# Minibinder mutations against a Paracoccus Arc family DNA-binding protein

The surface covered by the starting binder was a largely hydrophobic helical face in the C-terminal half of an Arc family DNA-binding protein from Paracoccus, edged with acidic side chains. The binder, 92 residues long, lay against it mainly through helices 1 and 4, and also reached a patch near the target's N-terminus.

Target sequence: MHRDRRQWKVSTPMPRAQVNRESDRFMLRLPEGMRNRIRVAAEANNRSMNSEMVSALEEKYPSPRIDEAVCDAIRNIEVAIDGFSSSPPSVENAKIITSLEANLEALRAIAKQLSPTG

Starting binder: GEEEEELDEEELLLLIIYLVALSAMRIAYVAARNDEDEEYAASVRKYFERLSESVSPSEIRDVLADFEDEFGITPEELYRLSKEFVEALRRQ

Here is the predicted structure of the unmutated complex.
């Protein structure tokens, strides 16, 4: 055993069941008439019924996107800076805040590059 | 090659991971200092200092791999834990 691992000091996430993402299929029963409505919509959108359903589900349950992950990181860093600035001042905290502000500016530039609003 | 004029998607992703991990390590350092765990804080400081000094993709990957090997968590997990600390830091 060649492990030198240290326990992460902040509480670890609670255990949860891992879903096997390589087997992303299941059976779905649809109310009468819904299959046909989905087919009509899929044809109107020039895609398969499966793609039509996935699109609707993605709208309701979106996966994290790179741009959204960057924006979430920006918010997290902003909250951290605010919290550290509210603590009693120290040289080490000031250095950490300055470093976080530099990272924040870099992430903001990336977010602007990824944003469709340009 | 010719693709070196701009960051490709892989390089941009690595840069995002670098910035997020570096920020999360700095936050974790403050958390360890607040818990008065000097040994843990020193270990985390070593990694964010190494990461901040990295100038190439291979150096970044090496630091993150060594961190994961030592602490048993990925950069994504580190980010999630940093969010938990930040939430706890904000008193309600």

All structures and effects described here came from computation, and none was measured in an experiment. Every mutation was in the binder, and each mutant was built on and compared with the current lead, the best design up to that point.

## The acidic edge and the binder's periphery

In a word, the prediction for K83S was worse. K83, in binder helix 4, had rested against target D72 and formed a salt bridge with it. Serine is too short and lacks the charge to do the same, which may explain why the mutant could not be placed reliably on the target.

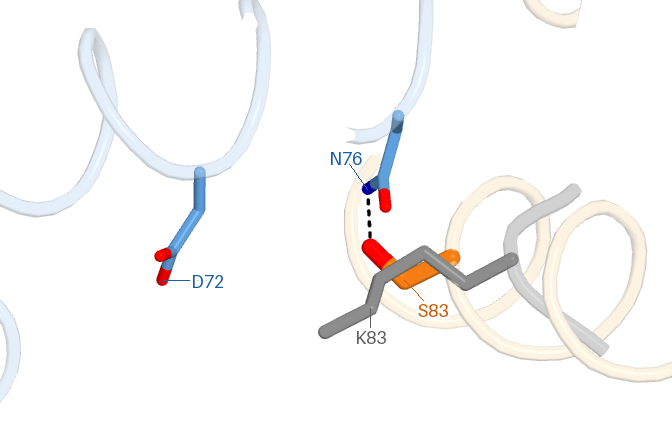
K83S near target D72 and N76, with the old side chain gray, the new one orange and target residues blue. Throughout, dashed lines are the polar contacts of just the one model drawn; some don't hold up in repeat predictions, and the text doesn't count them.

When introduced into the starting binder, L22K/K83E impaired predicted binding and left the pose uncertain. L22 in helix 1 had lain against target N103, while K83E put an acid where the partner of target D72 had been. Charge repulsion was plausible, but the two mutations were not separated.

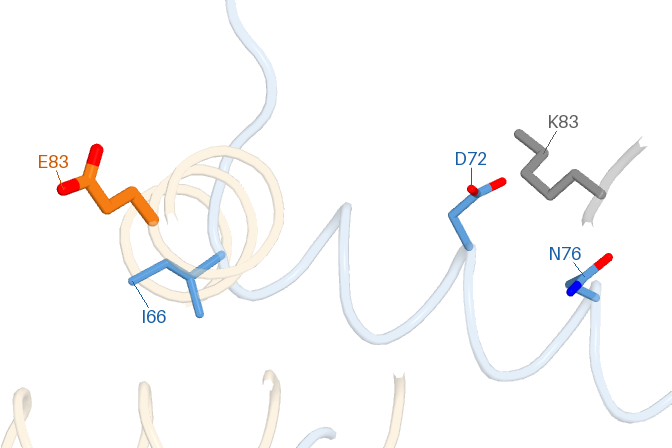
K83E, laid onto the earlier pose, near target I66, D72 and N76.

Carrying S52K/E84A, the binder was expected to attach less firmly, again with no dependable pose. Neither S52 in helix 2 nor E84 in helix 4 had touched the target consistently, so the contacts offered no explanation. The starting binder remained the current lead.

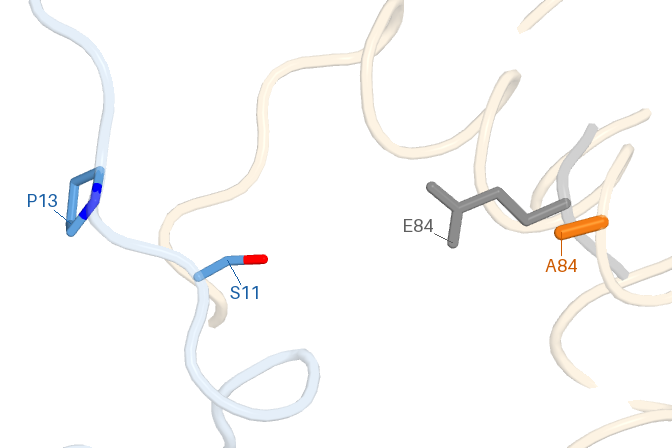
E84A near target S11 and P13.

## The target's N-terminal patch

Summed up briefly, Y40N/S43R was far better by prediction, and it became the current lead. In helix 2, Y40 had packed against target W8 and K9, and S43 had made no lasting contact. Afterwards N40 only grazed target R5 and W8, and R43 grazed R5. The binder shifted, and its S23 lost a hydrogen bond to target N103. Such faint new contacts did not account for the gain. Loosening the hold on this patch may have let the main face settle better, but neither mutation could be credited alone.

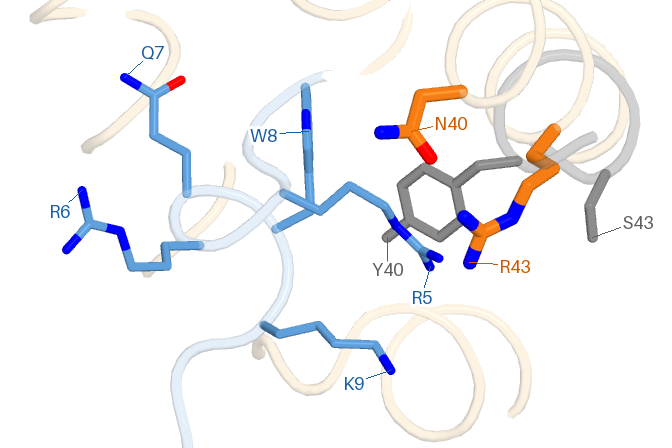
Y40N/S43R beside the target stretch from R5 to K9.

## Helix 1 on the hydrophobic face

Introducing I16A/R33K severely impaired predicted binding, and no reliable pose emerged. Binder I16 had sat among target I66, V70 and I110, and R33 had formed a salt bridge with target E92. Lysine kept the positive charge, whereas alanine removed most of a hydrophobic side chain, making I16A the likelier, though unproven, cause.

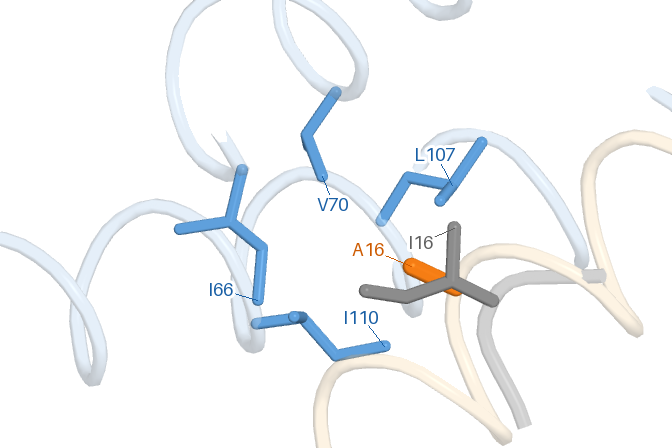
I16A among target I66, V70, L107 and I110.

With S23A/R26K, the binder was expected to hold about as firmly as the current lead. A23 kept the serine's contact with target I77 and also touched N103. K26 preserved the arginine's hydrogen bonds to target N103 and the S99 backbone and added one to the S99 side chain, but no longer packed on I96. As the pose moved, binder L22 met target N103 and the R33 salt bridge to target E92 broke. Gains and losses apparently cancelled, and the pair was not kept.

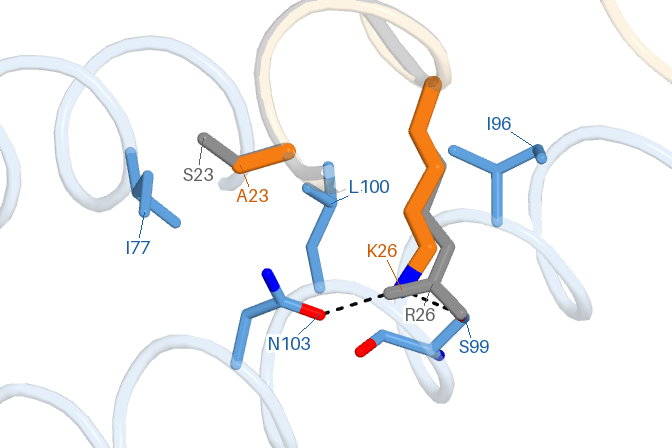
S23A/R26K near target I77, I96, S99, L100 and N103, with the old binder laid onto the new pose.

One word for V20I, as modelled, was better. Valine had scarcely reached target A73, whereas isoleucine packed against it. The extra carbon probably filled space left by the small alanine. The pose adjusted and binder R33 lost its salt bridge to target E92, yet this mutant became the current lead.

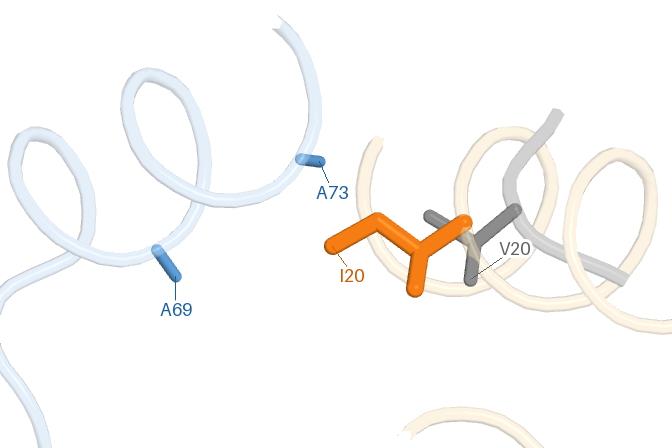
V20I opposite target A69 and A73.

## The rim of the interface

Once introduced, E4L/D69K had little effect on predicted binding. E4, in the binder's opening loop, had made no stable contact, but L4 reached target I110 and Q113. Position 69 in helix 3 stayed clear of the target. In the shifted pose, binder L12 also met target I110, and binder I73 and L78 met target W8. These extra contacts brought no net benefit, and the mutations were left behind.

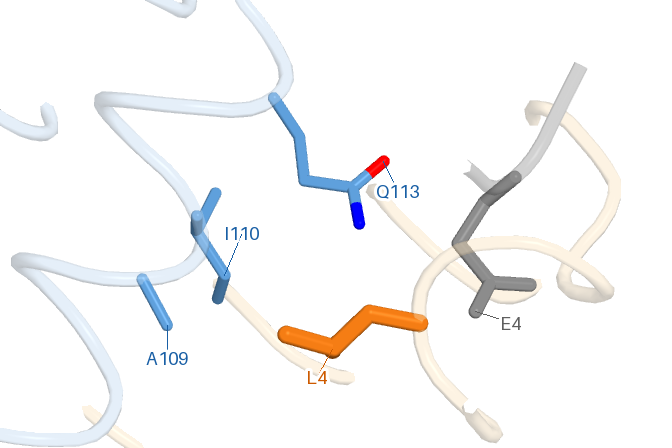
E4L near target A109, I110 and Q113, with the old binder laid onto the new pose.

Carrying A88E, the binder was predicted to attach with roughly equal firmness. The alanine in helix 4 had been out of contact, while glutamate formed salt bridges with target R3 and R6, and the shifted binder brought A32, I73 and L81 against target W8. Exposed salt bridges often gain little over hydration, which may have applied here. The current lead was unchanged.

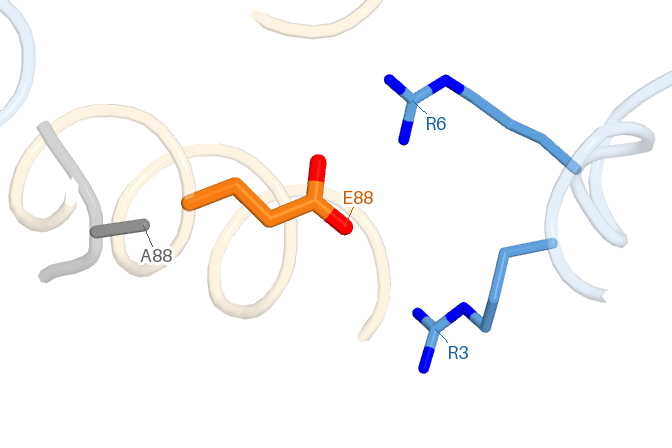
A88E with target R3 and R6.

## Helices 3 and 4 and the loop between them

The short verdict on A65G/E70S was far worse, as computed, with no trustworthy pose. Neither helix 3 residue had been in steady contact with the target. Glycine and serine favor helices less than alanine and glutamate do, so the binder's own fold may have suffered.

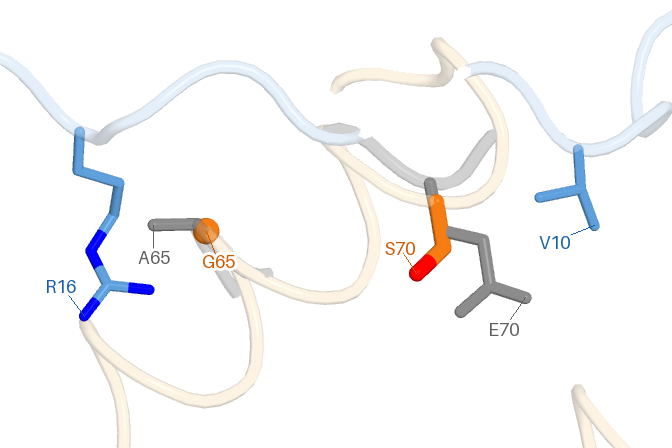
A65G/E70S, laid onto the earlier pose, with target V10 and R16.

Placed in the current lead, E2N/Y79N sharply weakened predicted binding and left the binder's position unresolved. E2, in the opening loop, had no regular partner. Y79 in helix 4 had packed on target A73 and N76 and hydrogen bonded to the D72 side chain and the backbone of D72 and A73. Asparagine lacks the ring and the reach for that job, so it was the main suspect, though never tested alone.

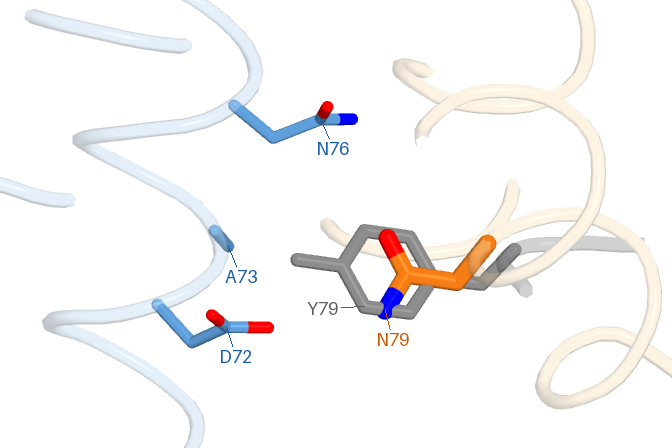
Y79N, laid onto the earlier pose, near target D72, A73 and N76.

With I73M, the expected grip was about the same. This binder loop position made no consistent target contact as either residue. The pose moved, costing binder R26 its hydrogen bond to the target S99 backbone and binder F85 its contact with target F84. This mutant was not adopted.

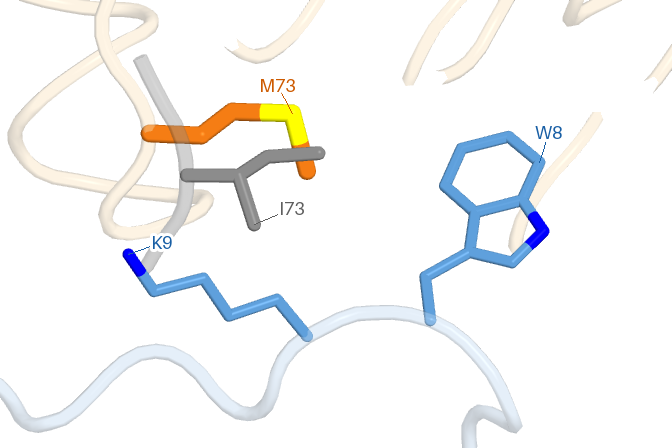
I73M near target W8 and K9.

## Along helix 1 and into helix 2

Put in a word, R26L/I73M was better in the prediction, and both mutations entered the current lead. L26 packed on target I96, S99 and L100 as arginine had, without its hydrogen bonds, and M73 stayed off the target. With the shift in pose, binder S23 regained its hydrogen bond to target N103, binder L19 traded a backbone hydrogen bond to N103 for packing, and binder L12 reached target I110. Since I73M alone had been neutral, the gain pointed to R26L. Leucine probably suited this greasy patch better than a charged arginine or lysine.

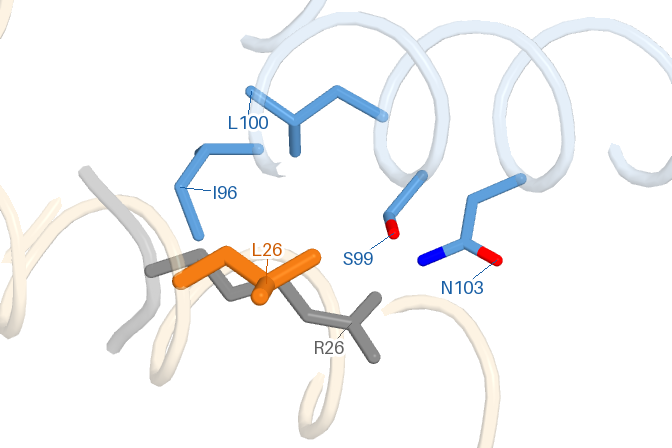
R26L against target I96, S99, L100 and N103.

When introduced, L19Y left predicted binding essentially unchanged. Tyrosine kept the leucine's contacts with target N103, A106 and L107 and extended to I110, while a shift brought binder L22 onto target N103. The site seemed to accept a ring without rewarding it, so leucine stayed.

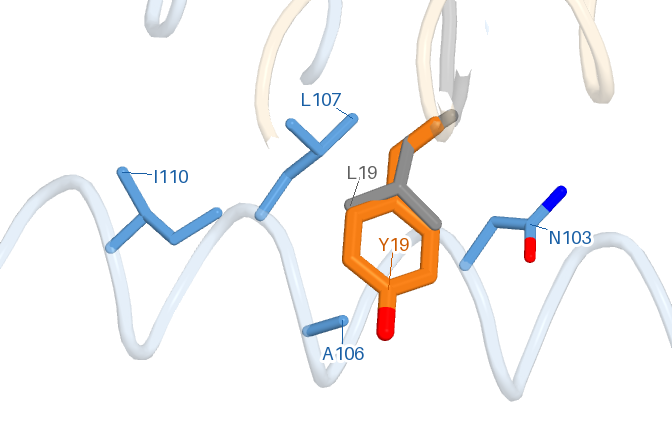
L19Y against target N103, A106, L107 and I110.

Carrying I16G/L19Y, the binder was expected to attach far less firmly. Y19 made the same contacts as in the single mutant, but G16 only brushed target V70, L107 and I110, where isoleucine had packed on I66, V70 and I110. The binder moved, gaining contacts through L12 and I20 while L26 left target I96. Because L19Y alone was neutral, the loss pointed to I16G, which probably left a hydrophobic hollow unfilled and may also have loosened the helix.

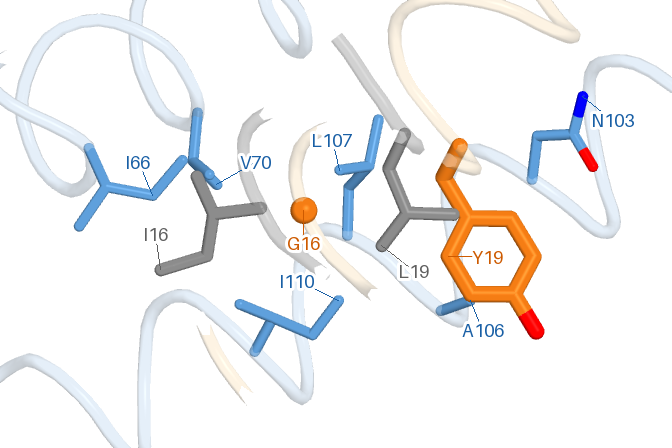
I16G/L19Y with target I66, V70, N103, A106, L107 and I110.

The one-word prediction for L15R/E76N was neutral, and it was not kept. Despite a change in pose, R15 lay on target I110 as leucine had, presumably using its aliphatic stem. Position 76 in helix 4 had no steady contact before or after.

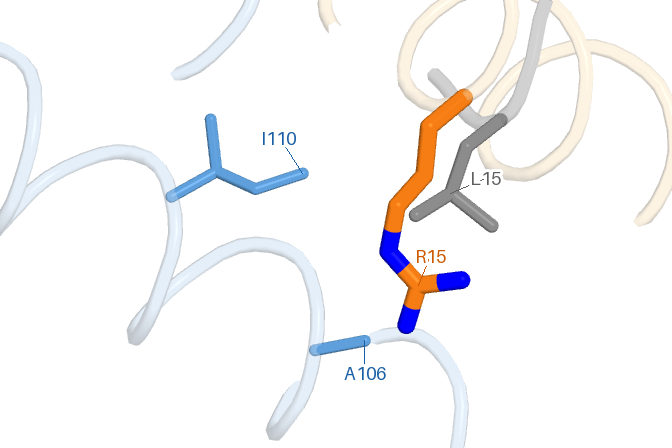
L15R near target A106 and I110.

Introducing E39R greatly impaired predicted binding. The pose shifted, but neither residue at this helix 2 position touched the target consistently, so the contacts left the result unexplained.

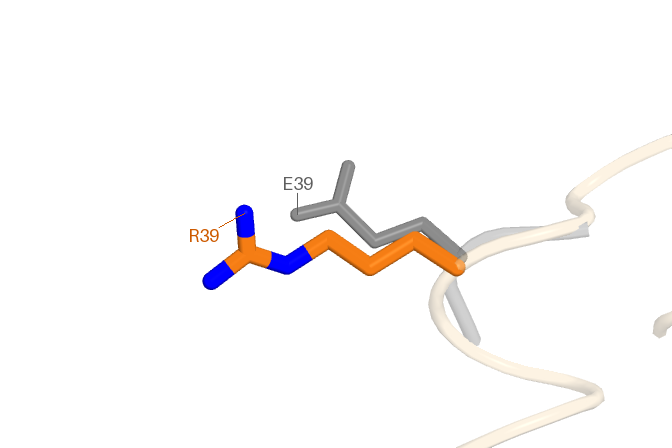
E39R, with the old binder laid onto the new pose and no target residue close enough to draw.

With E70P/A88E, the binder was predicted to hold much less firmly and had no reliable pose. Neither original residue had been a steady contact. A88E had been neutral in an earlier lead, so suspicion fell on the proline, which could have disrupted helix 3.

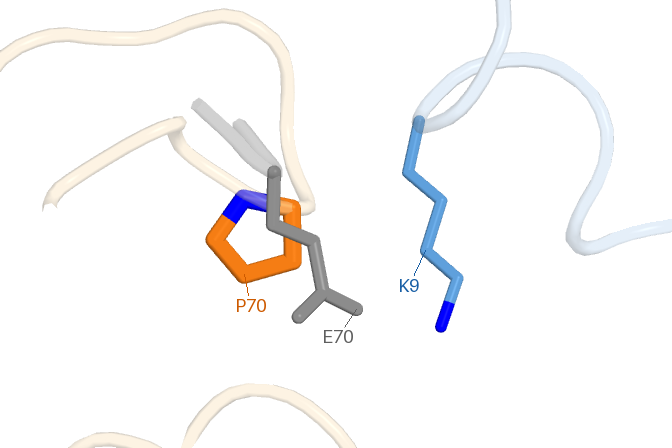
E70P, laid onto the earlier pose, near target K9.

## What the target wanted

The best design carried V20I/R26L/Y40N/S43R/I73M. Its modelled interface was confident, and its predicted binding was far better than that of the starting binder.

Final binder: GEEEEELDEEELLLLIIYLIALSAMLIAYVAARNDEDEENAARVRKYFERLSESVSPSEIRDVLADFEDEFGMTPEELYRLSKEFVEALRRQ

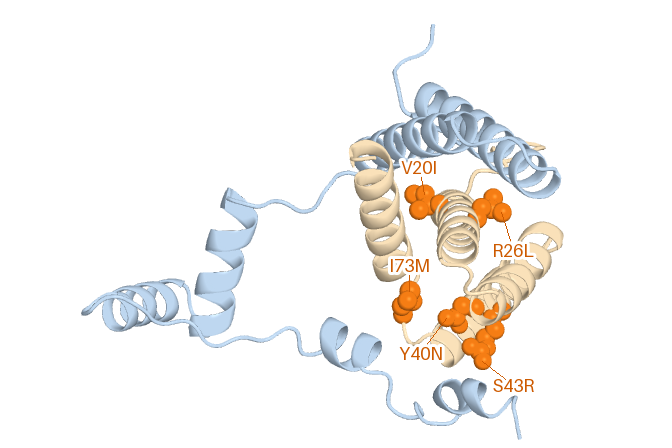
The final complex, with the target pale blue, the binder pale orange and the side chains that differ from the start as orange spheres.

The predictions favored a hydrophobic stripe along binder helix 1: a bulky aliphatic residue at 16 for target I66, V70 and I110, isoleucine over valine at 20 for target A73, and leucine over arginine at 26 for target I96 and L100. Binder I27 and V30 extended that stripe to target F84, though neither was varied. Position 19 accepted leucine or tyrosine, and positions 15 and 23 tolerated arginine and alanine, respectively, within paired mutants.

On helix 4, the predictions favored keeping lysine at 83 and, less certainly, tyrosine at 79, both facing target D72. Target E92 was met by binder Y29 and R45, and the salt bridge from R33 appeared dispensable. In helix 2, N40 and R43 were favored as a pair, while added contacts with the target's N-terminal patch earned nothing. The changes to avoid were small residues at 16, loss of the positive charge at 83, arginine at 39 and, probably, helix-weakening residues in helix 3.